The binder covers a surface of uroporphyrin-III methyltransferase made up of an arginine-bearing loop, parts of the neighbouring helices and a short loop near the N-terminus. The binder itself is an antibody Fv of 232 residues.

Target sequence: MIIHCKRAYEAASAGDGQRFLVDRLWPRGVSREQLQAQWLKDVAPSTELRQWFDHRAERWDAFRQRYQQELAAHPQLLAPLRDALDAGPVTLVYGARDTEHNQAVALREYLLSHPRRTP

Starting design: VH: QVQLVQSGAEVKKPGSSVKVSCKASGYTFAEHYTHWVRQAPGQGLEWMGEISLYYDETDYNQRFKGRVTITADESTSTAYMELSSLRSEDTAVYYCAREEPGMPLALDIWGQGTLVTVSS VL: DIVMTQTPLSLSVTPGQPASISCRSSQSVIRVAGSNSLHWYLQKPGQSPQLLIYEGSKRFSGVPDRFSGSGSGTDFTLKISRVEAEDVGVYYCMQGKEKPYTFGQGTKLEIK

Structure prediction before any mutation:
Amino acid sequence: MIIHCKRAYEAASAGDGQRFLVDRLWPRGVSREQLQAQWLKDVAPSTELRQWFDHRAERWDAFRQRYQQELAAHPQLLAPLRDALDAGPVTLVYGARDTEHNQAVALREYLLSHPRRTP
Amino acid sequence: QVQLVQSGAEVKKPGSSVKVSCKASGYTFAEHYTHWVRQAPGQGLEWMGEISLYYDETDYNQRFKGRVTITADESTSTAYMELSSLRSEDTAVYYCAREEPGMPLALDIWGQGTLVTVSS
Amino acid sequence: DIVMTQTPLSLSVTPGQPASISCRSSQSVIRVAGSNSLHWYLQKPGQSPQLLIYEGSKRFSGVPDRFSGSGSGTDFTLKISRVEAEDVGVYYCMQGKEKPYTFGQGTKLEIK
């Protein structure tokens, strides 16, 4: 599985594959034509979790655990991502300035450690 | 069933303050920017400021700097705008409005408006 | 501040006839990502403003197709192909390019 993480403000490239916005708000100043991403609003962290984390590095490990619990509670929400990964590369698009401690990184880790099981 | 419902009209004296409420229903309030816009009698629209609970951001039109405070309460899905040191020029209808995700800076739902009259 | 100038400020139109409203900004309203942050609203008598057109040319859900928007950068036009009685009110353009966000002074549409 090839999963990229890319800020919404970086240009899309051919190697991105299918692009998914993992954020509960649309990035300001980016048109739908420019973003070229399917919006997976409900996959993004809950408002409460995002506010608690507030990009504080000391909270990163707890954020990862809590976010992965949210993802595990609603596995059906990941179906578009899992279908896209069966077809090729995927890019998780996010708005945060911190490129190392954000929800796209945590989602990538979750998907890589929990591959789709054959029914 | 998506709506913004504002508090009722107020009559205020110069030098006092007013706090207008804006209650959201039918959508997840914290996941939208909420804006405040005013309209003086017979005049156009003037943007006052905005708030987002998800990003924990507020910002104001600098012409009101120091006089306007915008807050919100997620538990009640309510935004507030407080304008202090009122002058007669502040007589206006005050609107709250929702910014639609996916249409940045487009205001798709507006409250009914709150008339604030400032007179001695 | 970006100044938004609407022309005309007042229109009187026979029902069934077209109407056209111009909005000019003092600076380009294209955001760094390339979209026109220009939106059109109608305020009917005694009502709050309602969104008609967003991003210069995109029709908001439920808005009749007789309304159309065009233009880019600094010059925008709202057209009504066939004016109906329910179209009466004041039309405003708004820029969302940079703070403070600003509106045009309004164009009042009346039926003659």
């Amino acid at each position: 599985m090839i999963i990229h993480c890319k800020r919404a403000y970086e240009a899309a490239s051919a190697g991105d594959g299918q692009r998914f916005l993992v954020d509960r708000l649309w990035p300001r100043g980016v048109s739908r034509e420019q973003l070229q991403a399917q919006w997976l609003k409900d996959v993004a962290p809950s408002t409460e979790l995002r506010q608690w984390f507030d990009h504080r590095a000391e909270r990163w490990d707890a954020f990862r655990q809590r976010y992965q619990q949210e993802l595990a509670a609603h596995p059906q929400l990941l179906a578009p991502l899992r279908d896209a990964l069966d077809a090729g590369p995927v890019t998780l698009v996010y708005g945060a300035r911190d490129t190392e401690h954000n929800q796209a990184v945590a989602l990538r880790e979750y998907l890589l450690s929990h591959p789709r099981r054959t029914p | 069933q998506v709506q913004l419902v504002q508090s009722g009209a107020e009559v205020k004296k110069p030098g006092s303050s007013v706090k207008v409420s804006c209650k959201a229903s039918g959508y997840t309030f914290a996941e939208h920017y909420t804006h405040w816009v005013r309209q003086a009698p017979g005049q156009g629209l003037e943007w006052m400021g905005e708030i987002s609970l998800y990003y924990d951001e507020t910002d104001y039109n600098q012409r009101f700097k120091g006089r306007v405070t915008i807050t919100a309460d997620e538990s009640t899905s309510t935004a507030y705008m407080e304008l202090s040191s009122l002058r007669s020029e502040d007589t206006a209808v005050y609107y709250c409005a929702r910014e639609e995700p996916g249409m940045p800076l487009a205001l798709d739902i507006w409250g009914q408006g709150t008339l604030v009259t400032v007179s001695s | 501040d970006i100044v938004m100038t609407q022309t005309p400020l007042s229109l009187s139109v026979t029902p069934g006839q077209p109407a056209s409203i111009s909005c000019r900004s003092s600076q380009s309203v294209i955001r760094v990502a390339g979209s026109n942050s220009l939106h059109w609203y109608l305020q009917k008598p005694g009502q709050s403003p309602q969104l008609l057109i967003y991003e210069g040319s995109k029709r908001f859900s439920g808005v009749p197709d007789r309304f159309s928007g065009s233009g880019s950068g600094t010059d925008f036009t709202l057209k009504i192909s066939r004016v109906e009685a329910e179209d009466v009110g004041v039309y405003y353009c708004m820029q969302g390019k940079e703070k403070p966000y600003t509106f045009g002074q309004g164009t009042k549409l009346e039926i003659k």

Binder residues carry the prefix H: (heavy chain) or L: (light chain), and target residues have none. Numbering is sequential along each chain and follows no antibody scheme. All structures and binding outcomes are computational estimates, and none has been measured. Each candidate is made from and compared with the parent, the best design so far, and a mutation is carried forward only where stated.

H:Glu31Val, in CDR-H1, is predicted to bind worse. The parent's glutamate lies against Arg24 and forms salt bridges with Arg24 and Lys41. Valine cannot pair with these charges, a likely cause, although the candidate's modelled placement is too uncertain to interpret.

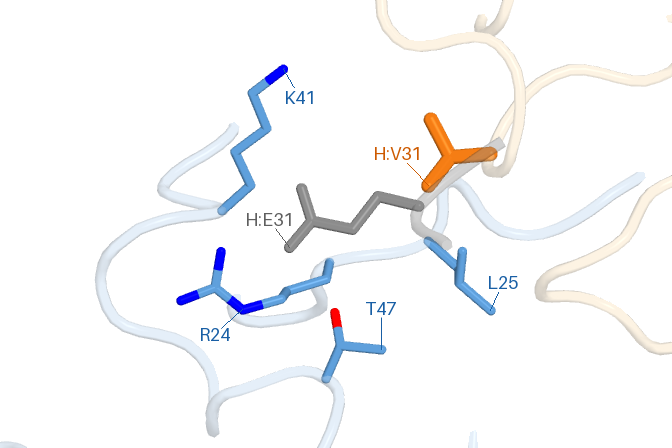
H:Glu31Val near Arg24, Leu25, Lys41 and Thr47, with the old side chain in gray, the new one in orange and target residues in blue. These views use one predicted model apiece and draw its polar contacts as dashes; the text counts only contacts that most of the models share.

For L:Ala33Asn, in CDR-L1, the predicted effect is negative. Alanine only grazes Gly29 and Gln34. No reliable binding geometry emerges with the larger, polar asparagine, so the cause remains open.

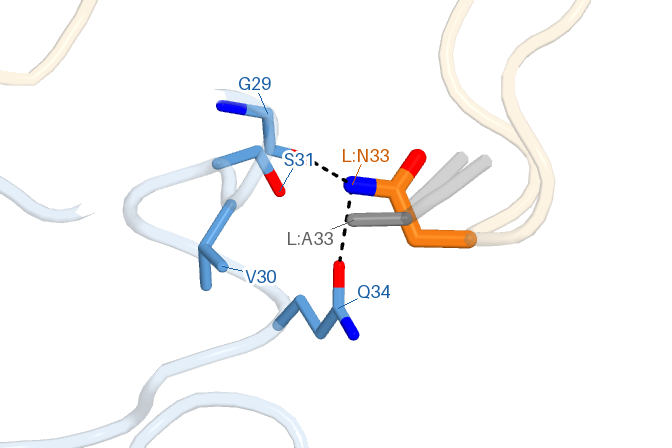
L:Ala33Asn beside Gly29, Val30, Ser31 and Gln34.

H:Tyr33Glu, in CDR-H1, leaves predicted binding about the same. Ring packing against Arg28 gives way to a salt bridge. Arg28 also gains H:Tyr55 and H:Glu57 as partners but loses H:Glu99 and H:Leu105, while H:Glu100 pairs with Arg32 and H:Tyr54 leaves Thr47. The added acid seems to redistribute interactions around an arginine that already has acidic partners.

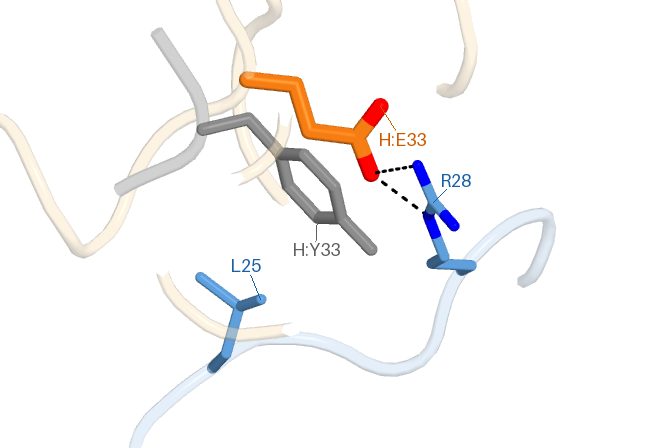
H:Tyr33Glu with Leu25 and Arg28.

In CDR-H2, H:Leu53Asn has a neutral predicted effect. The backbone hydrogen bond to Gln51 disappears, and asparagine finds no lasting contact. Packing of H:Tyr54 on Arg50 and H:Leu105 on Arg28 is also lost. In possible compensation, H:Tyr54 hydrogen-bonds to Thr47, and H:Glu100 and H:Gly102 engage Arg32.

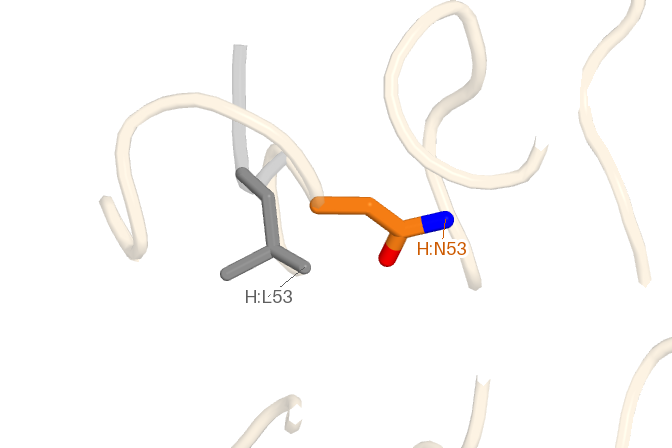
H:Leu53Asn, with the old binder superimposed on the new pose and no target residue near enough to draw.

With H:Glu31Phe, the modelled interface deteriorates. An uncharged aromatic ring replaces the carboxylate that bridges to Arg24 and Lys41. The complex cannot be modelled with confidence, but the result suggests that bulk is no substitute for charge here.

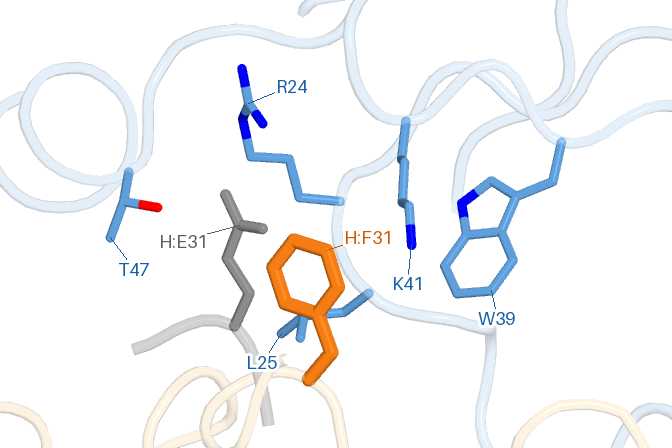
H:Glu31Phe among Arg24, Leu25, Trp39, Lys41 and Thr47.

The CDR-H2 candidate H:Ser52Leu is predicted to bind far better. Serine scarcely reaches Leu25, whereas leucine packs against it, plausibly shielding this hydrophobic side chain from water. CDR-H3 also gains a salt bridge from H:Glu100 to Arg32 and a hydrogen bond between the backbones of H:Gly102 and Arg32. Both appear in the neutral H:Leu53Asn candidate too, which points to the leucine packing as the likelier cause. This candidate becomes the parent.

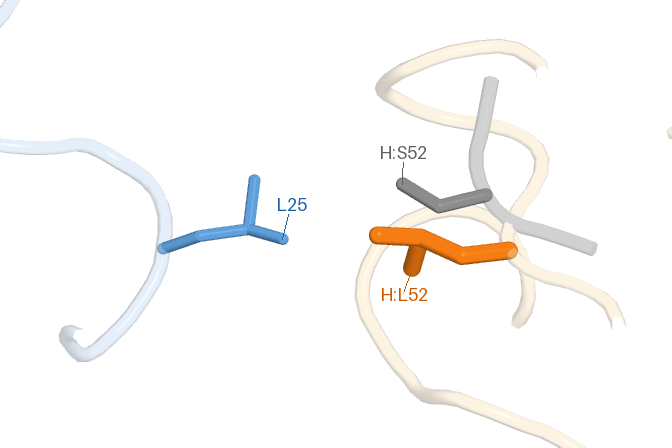
H:Ser52Leu next to Leu25.

On this parent, H:Glu31Asp has a negative predicted effect. Aspartate keeps the salt bridges to Arg24 and Lys41 and the contact with Leu25, and it adds packing on Arg24, while H:Tyr54 gains a backbone hydrogen bond to Gln51. These contacts do not explain why the shorter acid fares worse.

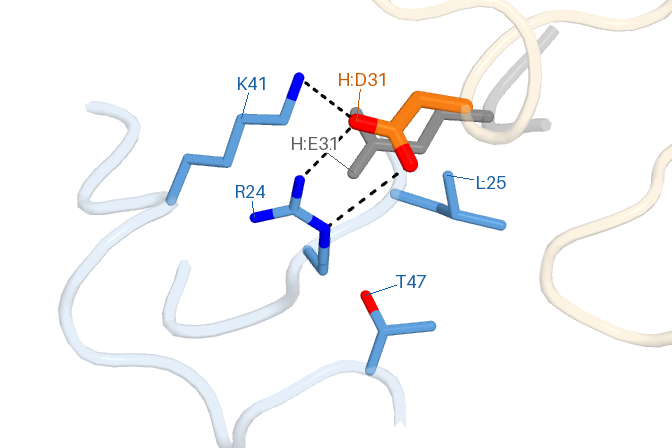
H:Glu31Asp with Arg24, Leu25, Lys41 and Thr47.

H:Pro104Ser, in CDR-H3, improves the modelled interface. Proline rests on Gly29, Val30 and Ser31, whereas serine only brushes Gly29 and Ser31. The new contacts arise in CDR-L1, where L:Gly34 and L:Ser35 make backbone hydrogen bonds to Gln34, and L:Ser35 also bonds to the backbone of Gly29. The H:Glu100 salt bridge to Arg32 is lost, but so is a repulsive approach of L:Glu55 to Glu33. Removing the rigid ring may let the light chain settle more favourably against the target. The mutation joins H:Ser52Leu in the parent.

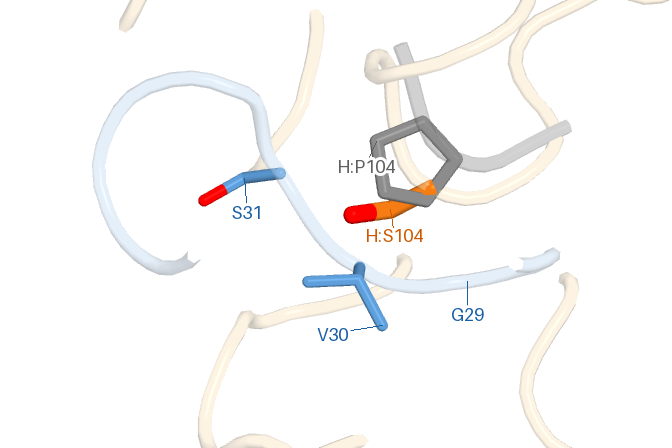
H:Pro104Ser alongside Gly29, Val30 and Ser31.

Predicted binding is essentially unchanged by H:Tyr55Met in CDR-H2. Methionine lies against Leu25 and Arg50 as tyrosine does, suggesting that this packing needs no aromatic ring. H:Glu100 regains Arg32, while H:Leu52 loses its packing on Leu25 and L:Ser35 its bond to Gln34.

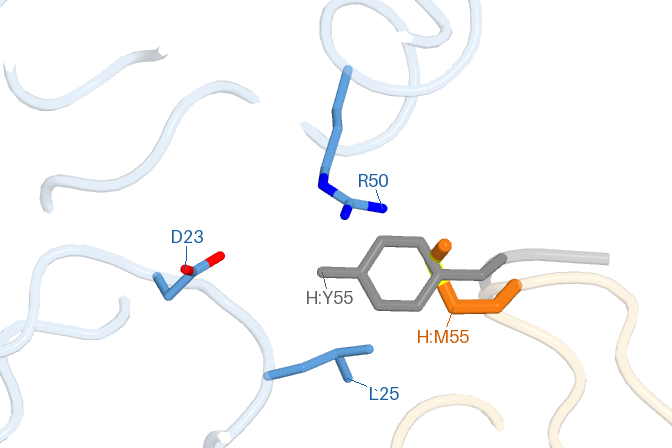
H:Tyr55Met near Asp23, Leu25 and Arg50.

H:Glu31Leu is predicted to bind worse than the parent. Leucine packs against Arg24 but gives up the salt bridges to Arg24 and Lys41 and the contact with Leu25, and the bond from L:Ser35 to Gln34 also goes. Together with valine and phenylalanine, it suggests that a hydrophobic side chain is a poor match for this basic patch.

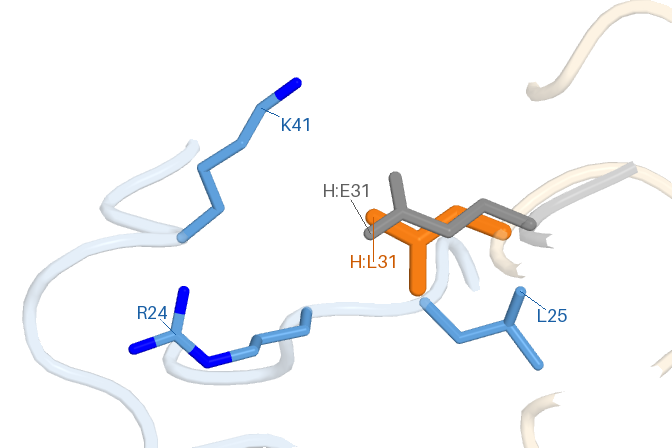
H:Glu31Leu facing Arg24, Leu25 and Lys41.

H:Tyr55Trp has little predicted effect. The larger ring keeps the packing against Leu25 and Arg50. H:Leu52 loses its packing on Leu25, and H:Tyr54 trades a backbone hydrogen bond to Arg50 for one to Gln51. The position appears to accept several large, mostly nonpolar side chains.

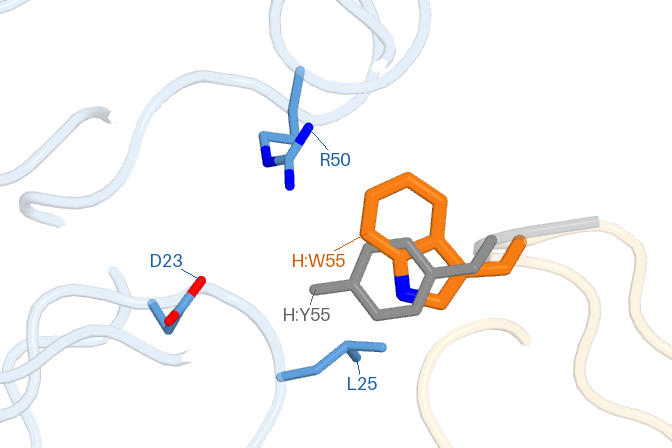
H:Tyr55Trp with Asp23, Leu25 and Arg50.

The charge reversal L:Lys99Glu, in CDR-L3, is neutral in the prediction. It removes a positive charge from the vicinity of Arg28, but glutamate makes no stable contact of its own. The original repulsion may cost little, perhaps because heavy-chain acids already offset the arginine's charge.

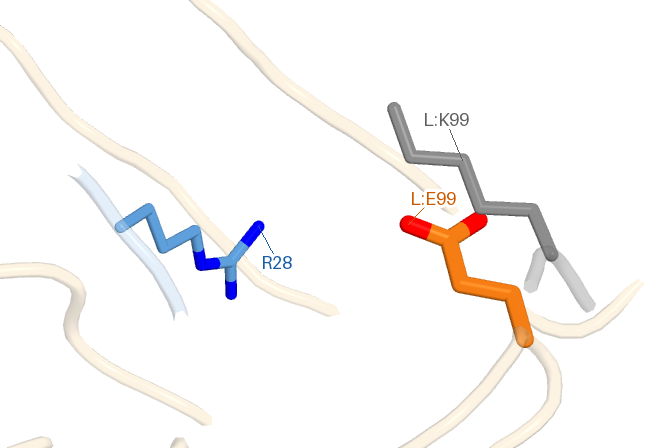
L:Lys99Glu and the target's Arg28.

H:Glu31Asp, now made on the parent carrying H:Ser104, is predicted to bind about equally well. Aspartate reproduces glutamate's salt bridges to Arg24 and Lys41 and its packing on Leu25. Tolerance of the shorter acid may depend on the background, though it offers no advantage in either.

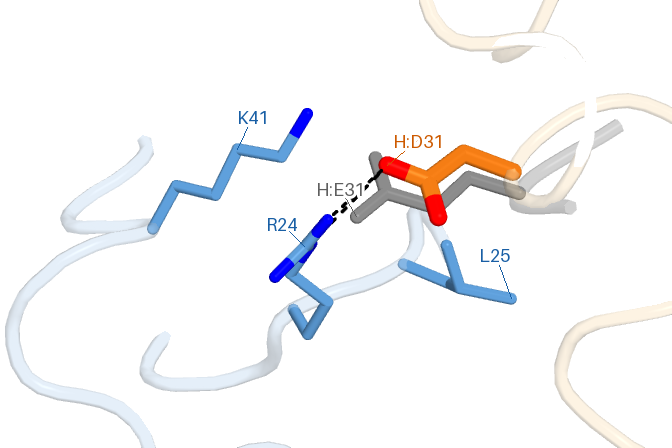
H:Glu31Asp beside Arg24, Leu25 and Lys41.

With H:Leu105Trp, in CDR-H3, the modelled interface deteriorates. Tryptophan keeps leucine's packing against Arg28 and extends to Gly29, and H:Tyr33 gains a hydrogen bond to Arg28. However, the bonds from H:Gly102 to Arg32 and from L:Gly34 to Gln34 are lost, L:Arg31 leaves Gly29, and L:Glu55 again approaches Glu33. The bulky ring probably displaces the surrounding loops.

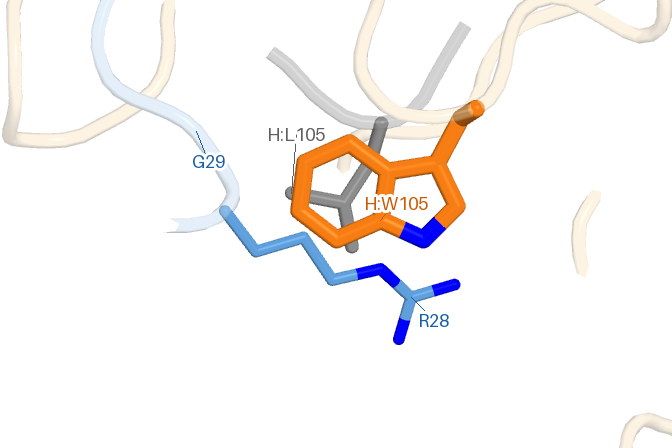
H:Leu105Trp next to Arg28 and Gly29.

For L:Gly34Ala, in CDR-L1, the predicted effect is neutral. Glycine's backbone hydrogen bond to Gln34 gives way to a glancing contact, and L:Ser35 loses its bond to the same residue. These bonds seem to contribute little on their own.

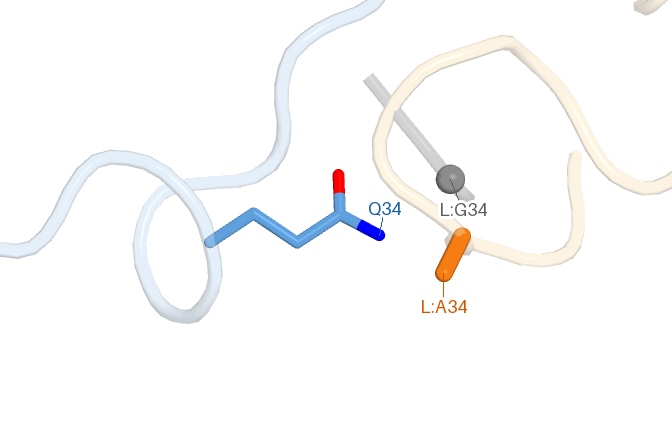
L:Gly34Ala and the target's Gln34.

L:Ala33Leu is predicted to bind better. In the parent, alanine rests against Val30 and makes a backbone hydrogen bond to Gln34. Leucine keeps that bond and packs instead against Tyr9, Ala11 and Gln34. Its nonpolar reach to the N-terminal loop apparently outweighs the loss of the bonds from L:Gly34 to Gln34 and from L:Ser35 to Gly29. The similarly sized asparagine fares worse, albeit on an earlier parent, suggesting that hydrophobicity matters here. The mutation is carried forward.

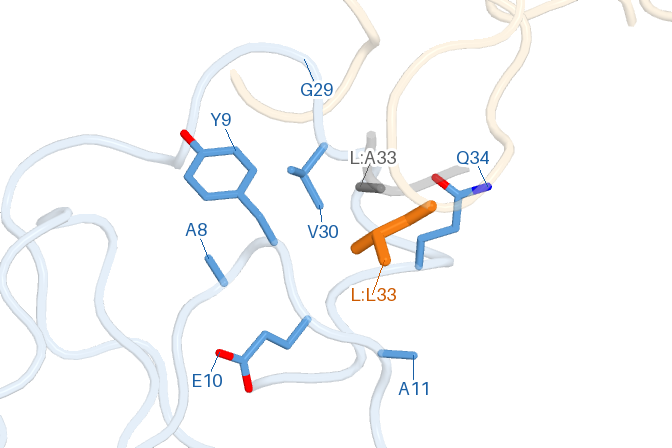
L:Ala33Leu among Tyr9, Ala11, Val30, Gln34 and neighbouring residues.

The best design of the series combines H:Ser52Leu, H:Pro104Ser and L:Ala33Leu. It is predicted to bind far better than the starting design, and its interface is modelled with confidence.

Final design: VH: QVQLVQSGAEVKKPGSSVKVSCKASGYTFAEHYTHWVRQAPGQGLEWMGEILLYYDETDYNQRFKGRVTITADESTSTAYMELSSLRSEDTAVYYCAREEPGMSLALDIWGQGTLVTVSS VL: DIVMTQTPLSLSVTPGQPASISCRSSQSVIRVLGSNSLHWYLQKPGQSPQLLIYEGSKRFSGVPDRFSGSGSGTDFTLKISRVEAEDVGVYYCMQGKEKPYTFGQGTKLEIK

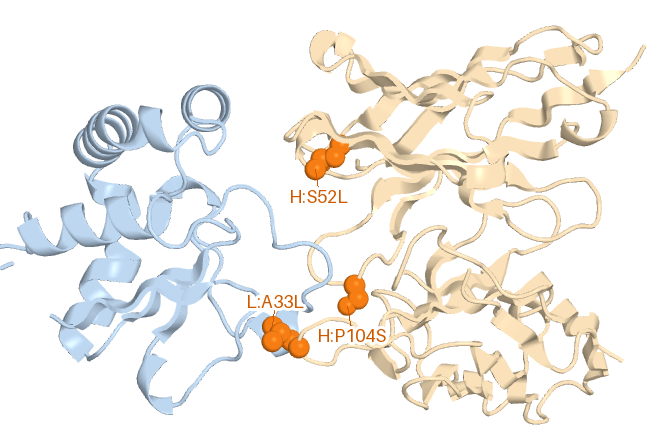
The final complex, with the target in pale blue, the binder in pale orange and the side chains that differ from the start as orange spheres.

The predictions favour a binder that meets this target's basic residues with acids and covers its nonpolar patches. H:Glu31 pairs with Arg24 and Lys41, while H:Glu50 and H:Glu99 pair with Arg28, which is flanked by H:Tyr33 and H:Leu105. Leu25 is covered by H:Leu52, H:Tyr54 and a large side chain at H:55, where tyrosine, methionine and tryptophan score alike. Leucine suits L:33, where it reaches Tyr9 and Ala11, and serine is preferred to proline at H:104. The predictions disfavour hydrophobic residues at H:31, asparagine at L:33 and tryptophan at H:105, and they show no gain from further negative charge near Arg28.